User: Which surface of bacterial chorismate mutase does this 84-residue minibinder cover?

Target: MTVCRGIRGATIAEENTADGIYSATKELLDGLIEGNSIIEREVAAVYFTMTPDLNAVFPAAVARQAGWNNTALMGGTEIAVPGSLTKCIRILILLNTDKEPQELVNLYLRGTDALRRQGVESI

Starting binder: SLDEVLSRKKAKKLAKLILKVGKKLAKEQGGSLSKTKQLKKFYKARFERIKKITKRDIRLMAEFAASAFEIPVKELFKEFKKAQ

In silico complex, binder last:
Amino acid sequence: MTVCRGIRGATIAEENTADGIYSATKELLDGLIEGNSIIEREVAAVYFTMTPDLNAVFPAAVARQAGWNNTALMGGTEIAVPGSLTKCIRILILLNTDKEPQELVNLYLRGTDALRRQGVESI
Amino acid sequence: SLDEVLSRKKAKKLAKLILKVGKKLAKEQGGSLSKTKQLKKFYKARFERIKKITKRDIRLMAEFAASAFEIPVKELFKEFKKAQ
């Protein structure tokens, strides 16, 4: 039975530059795609967020460069909660799948795995 | 240093070690083994697609394992280093 499920990931851009944001976003997106055997046809939408200190380029361009021309993509800014991570990029993929939640892998790179254990990611 | 190219034999040996150490940590710390199959598929797919395997790829494989096993990445790195 196919249902819509979410897959999440986070990483850090080392610098607020187009290359720094692109490379970090591509590493994360490629890992999510490979780790969950995703094909574009299954994807309903992809959301990209960045903390306010990242603004040099739209991270959604990574998906377009991968040839995802038929997928809804949206970018946004993270809420600037004091004490939260800086230079953080997050991806949410909405996927139509027959996989159960325990068959899907969220991915936390470059020191963001603490987000997995905090209540923010568990919501 | 993360750009250092590894032989495929060494890279496969390291990937197997990550899995072994990761499973042990998951059992000890109340992590999860439910995504072990997906993790192995990810490793296989990456070895089939990537011609030059680097230390960066090993780091990514370890970070993915920590996510799949639901264990802290720092502890996985620590135990992985000890086991080498």

Expert: It covers one side of a target helix, a neighboring strand and the residues flanking that strand. The binder faces this surface mainly with its second and third helices. All structures and effects on binding here are computed rather than measured, so they may be mistaken.

User: What does L60F do in the binder's third helix?

Expert: Predicted binding is essentially unchanged. Leucine rests against target L109, and phenylalanine also reaches target E27 and L107. The larger ring fits without a clear benefit, so L60 stays.

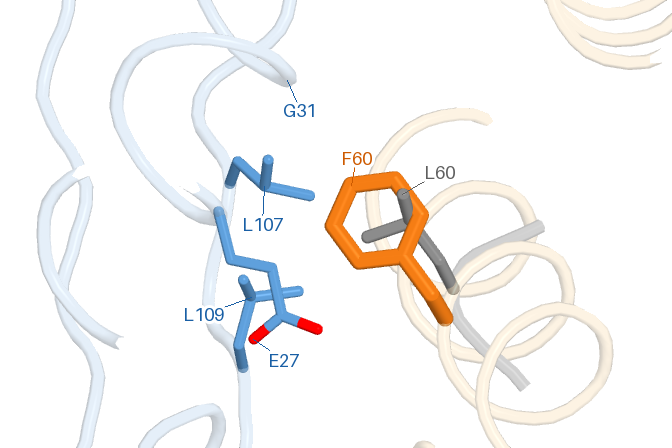
L60F, with the old side chain in gray, the new one in orange, and target E27, G31, L107 and L109 in blue. Throughout, dashed lines are the polar contacts of just the one model drawn; some don't hold up in repeat predictions, and the text doesn't count them.

User: And I71W, in the loop after that helix?

Expert: The calculation has no real preference, and I71 stays. Its backbone hydrogen-bonds to target R116, which tryptophan only grazes. Binder A66 also loses its backbone bond to that arginine, suggesting these bonds matter little.

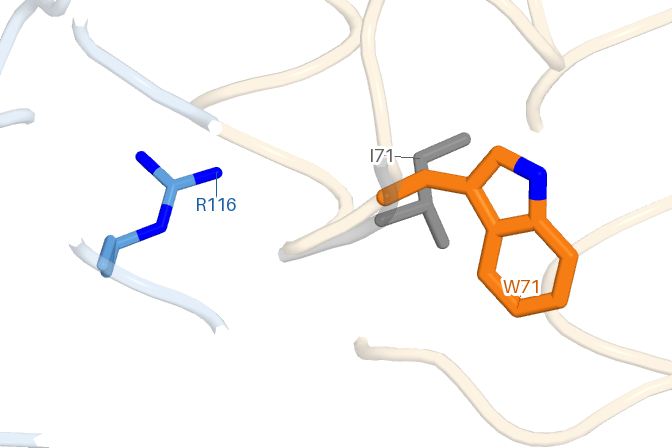
I71W beside target R116.

User: What about F42M, in the second helix?

Expert: Predicted affinity rises sharply, making this mutant the best design so far. Phenylalanine lies against target E34 and G35; methionine keeps those contacts and adds target G31 and L107. Glycines leave room on a helix surface, and a flexible side chain may fill it better than a rigid ring. Nearby, binder F64 shifts from target G35 to G31 and L109, while binder L60 leaves target L109.

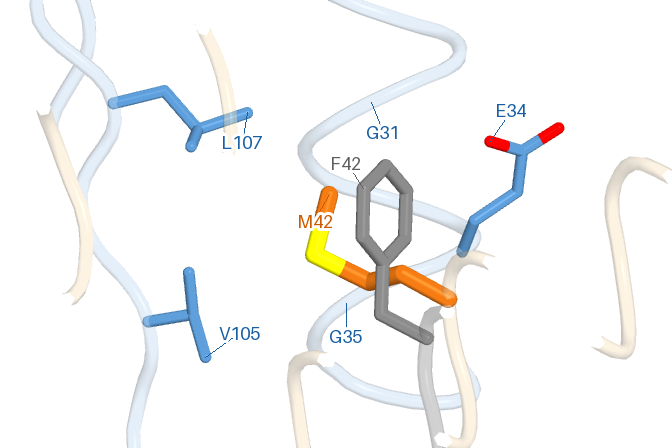
F42M among target G31, E34, G35, V105 and L107.

User: How do M42Q and L60I fare together?

Expert: The pair is strongly disfavored by the calculation and is dropped. Binder M42 sat between the target's helix and strand, and L60 touched target E27, but the mutant cannot be placed reliably. A polar amide may suit methionine's niche poorly, though the effects of the two changes cannot be separated.

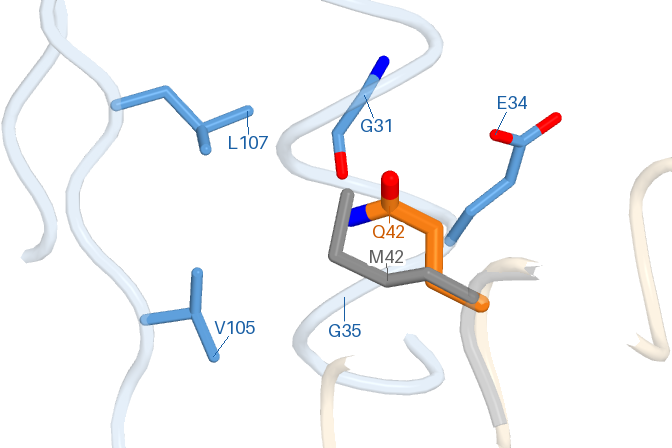
M42Q, laid onto the earlier design's pose, with target G31, E34, G35, V105 and L107.

User: What happens with S67N, in the third helix?

Expert: Predicted affinity holds about level, so the change is not kept. Serine hydrogen-bonds to target R116 and the backbone of N106 and Y108. Asparagine retains the Y108 bond and lies against target L107 and Y108. With binder L60 regaining target L109, gains and losses may cancel.

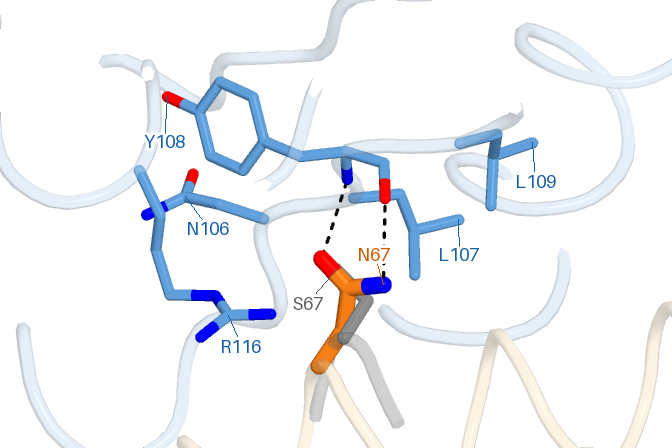
S67N with target N106, L107, Y108, L109 and R116.

User: And E63W, on the same helix?

Expert: By the model, this mutant is far less likely to bind, and E63 stays. Glutamate hydrogen-bonds to the backbone of target R110, whereas tryptophan yields no dependable arrangement of the complex. Its ring cannot accept that bond and may be too bulky.

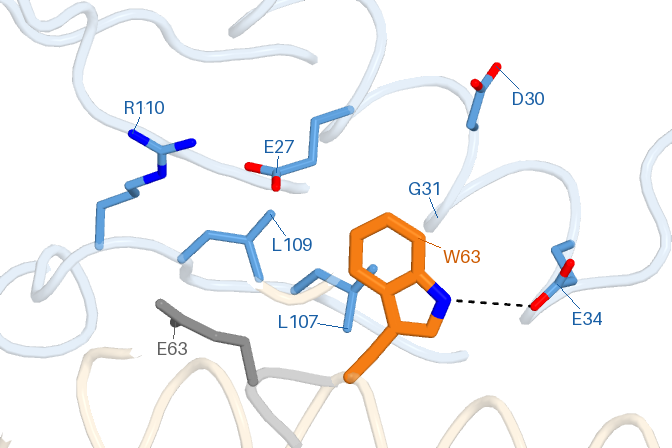
E63W with nearby target residues, including L107, L109 and R110.

User: What does R49E do in the second helix?

Expert: Predicted binding is greatly reduced, so arginine remains. It forms salt bridges with target D30 and E34. Glutamate gives these up and puts a negative charge near E34, probably turning attraction into repulsion.

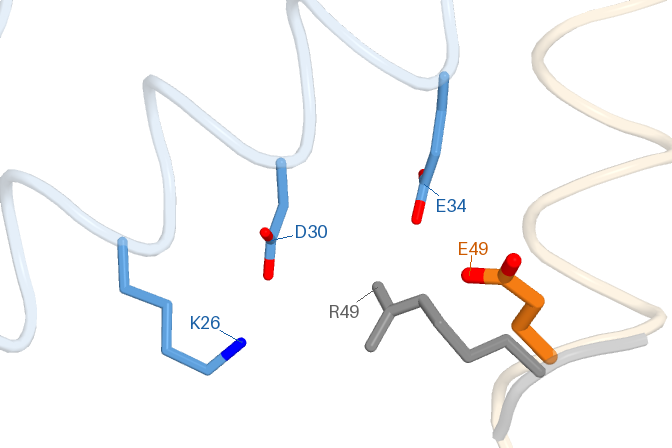
R49E facing target K26, D30 and E34.

User: And R46K, one turn away?

Expert: Predicted affinity falls steeply, and R46 is retained. Lysine keeps the salt bridge to target E34 but loses arginine's packing against it, and binder M42 comes away from target G31 and L107. Charge alone seems insufficient; arginine's broad, flat end may help seat the helix.

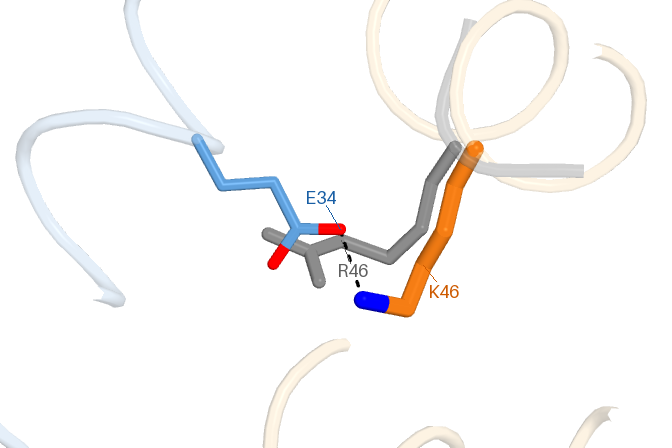
R46K beside target E34, with the old binder laid onto the new pose.

User: What if S67N is combined with V73A, in the fourth helix?

Expert: Predicted binding is improved, and both changes join M42 in the best design so far. Asparagine again lies along target L107 and Y108, bonding to the latter's backbone. Valine had no lasting target contact, and alanine only brushes target D113. Since S67N alone made little difference, V73A or the combination seems responsible, but the contacts do not show why.

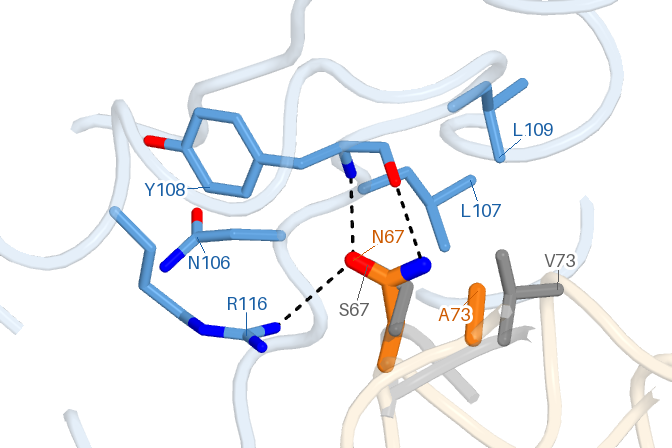
The S67N and V73A mutant near target N106, L107, Y108, L109 and R116.

User: How about M42Q with R46Y?

Expert: The calculation heavily disfavors this mutant, and neither change is kept. Methionine touched target G35 and L107, and arginine paired with target E34; no trustworthy placement emerges for their replacements. Losing nonpolar packing, positive charge or both could be the cause.

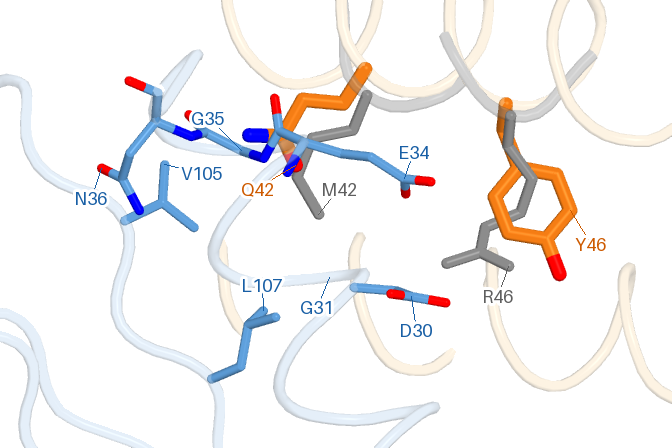
M42Q and R46Y, laid onto the earlier design's pose, near target residues including G31, E34, G35 and L107.

User: And Q38L in the second helix, with E70D in a loop?

Expert: There is a large fall in predicted affinity, so both are discarded. Leucine keeps glutamine's contact with target V105 but cannot make its hydrogen bond to the backbone of target E103. Aspartate forms salt bridges with target R116 and R117, where glutamate hardly reached R116. The lost bond may outweigh the new bridges, but neither change is tested alone.

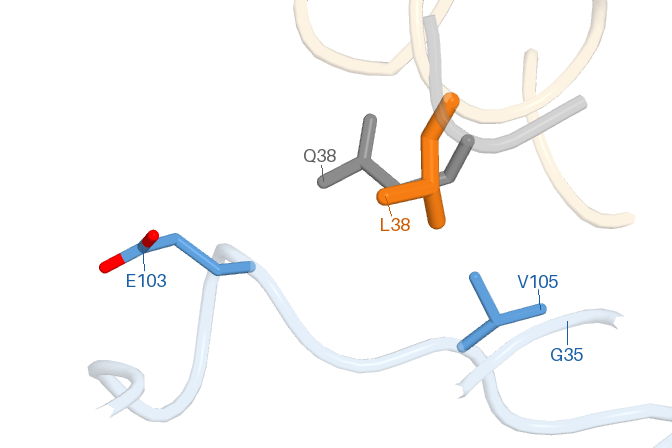
Q38L with target G35, E103 and V105.

User: What does L60N do?

Expert: It makes binding much less likely, by the model, and L60 stays. Leucine now rests on target E27 and L109, while the mutant has no reliable position on the target. Given that phenylalanine was tolerated, this site appears to need a hydrophobic side chain.

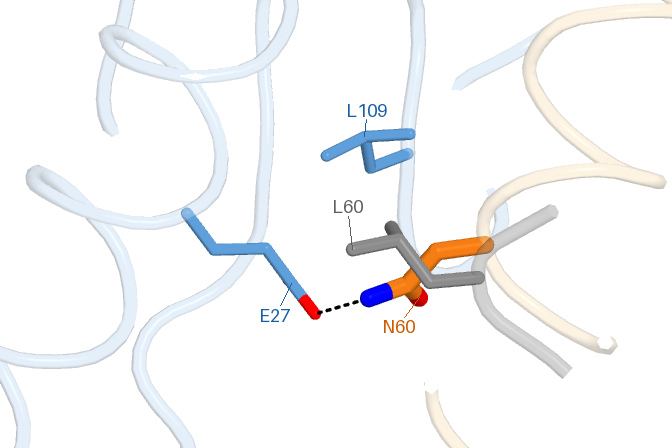
L60N beside target E27 and L109.

User: What about I50H, in the loop after the second helix?

Expert: This change is favored by the calculation and enters the best design so far. Isoleucine made no consistent target contact, whereas histidine hydrogen-bonds to target E34. Binder R49 also settles against E34 and away from the positive charge of target K26. An added polar partner for the glutamate plausibly explains the gain.

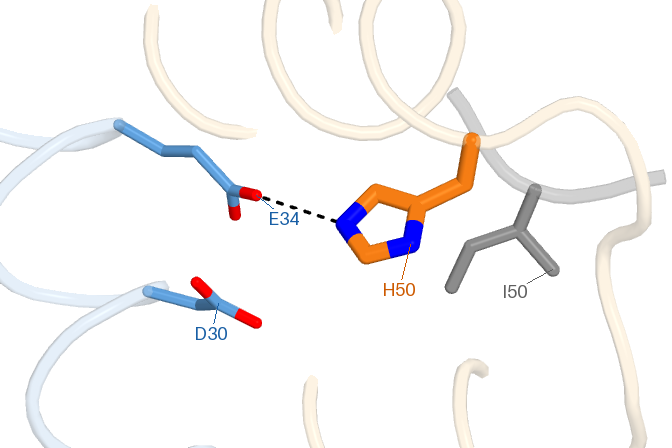
I50H near target D30 and E34.

User: And K35M, in the loop before that helix?

Expert: Predicted binding stays much the same, so lysine remains. Its hydrogen bond to the backbone of target L104 gives way to methionine's contact with target V105, apparently an even trade.

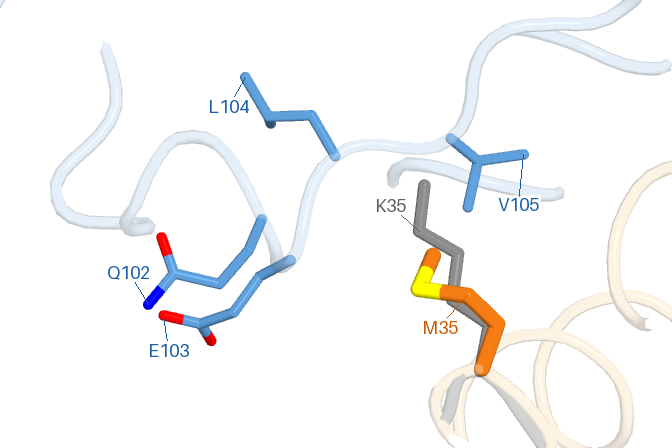
K35M with target Q102, E103, L104 and V105.

User: How does R49M fare?

Expert: Predicted affinity falls, and the change is dropped. Arginine's salt bridges to target D30 and E34 disappear, and methionine finds no stable partner. Binder M42 and R46 lose some packing too. A long but uncharged side chain seems a poor match for this acidic patch.

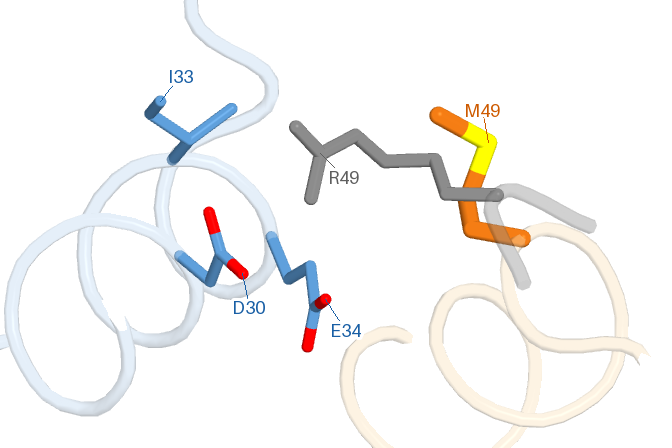
R49M opposite target D30, I33 and E34.

User: And R49K?

Expert: Predicted binding is reduced, so R49 stays. Lysine carries the same charge but misses the salt bridges and sits near target K26, which is also positive. The hydrogen bonds from binder H50 to target E34 and from binder N67 to target R116 vanish too. Arginine's reach and shape probably matter alongside its charge.

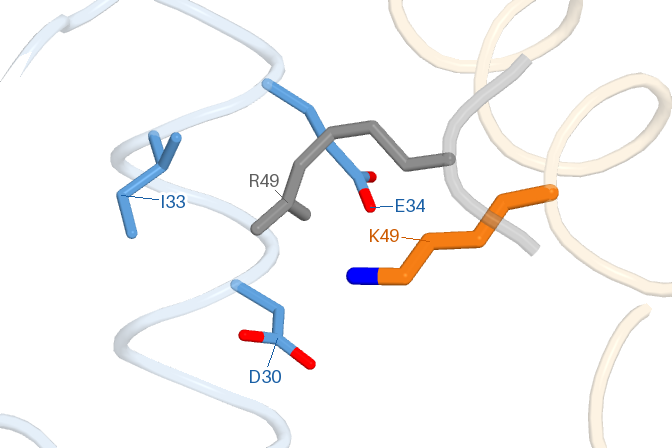
R49K opposite target D30, I33 and E34.

User: Which design is best overall?

Expert: The one carrying F42M, I50H, S67N and V73A. Its predicted binding is greatly improved over the start, and its interface is modelled with confidence.

Final binder: SLDEVLSRKKAKKLAKLILKVGKKLAKEQGGSLSKTKQLKKMYKARFERHKKITKRDIRLMAEFAANAFEIPAKELFKEFKKAQ

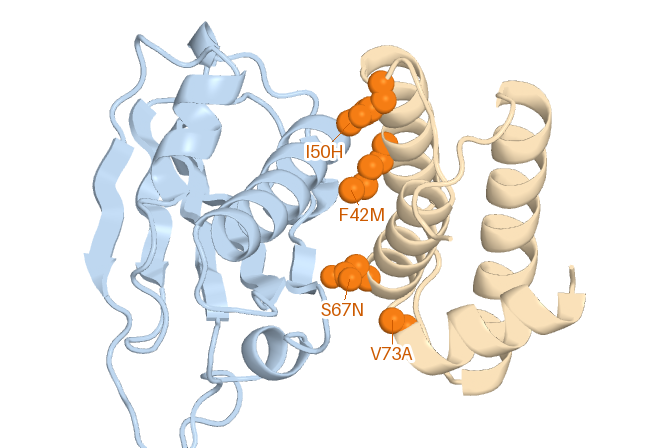
The final complex, with the target in pale blue, the binder in pale orange and the side chains that differ from the start as orange spheres.

User: What does this target want from a binder?

Expert: The predictions favor flexible, nonpolar methionine at binder position 42, against target G31, G35 and L107, with hydrophobic residues at binder positions 60 and 64 covering target L109. For the acidic patch at target D30 and E34, they favor arginines at binder positions 46 and 49, supported by histidine at 50. Binder E63 and N67 supply hydrogen bonds to the target backbone, though serine does about as well at 67 when that position alone differs. Alanine at 73 is favored together with N67, for unclear reasons.

The calculation argues against replacing either arginine, even with lysine, and against asparagine at 60 or tryptophan at 63. Glutamine at 42, Q38L and E70D are suspect, but appear only in paired changes. Binder loop positions 35 and 71 tolerate the substitutions tried, with no predicted gain.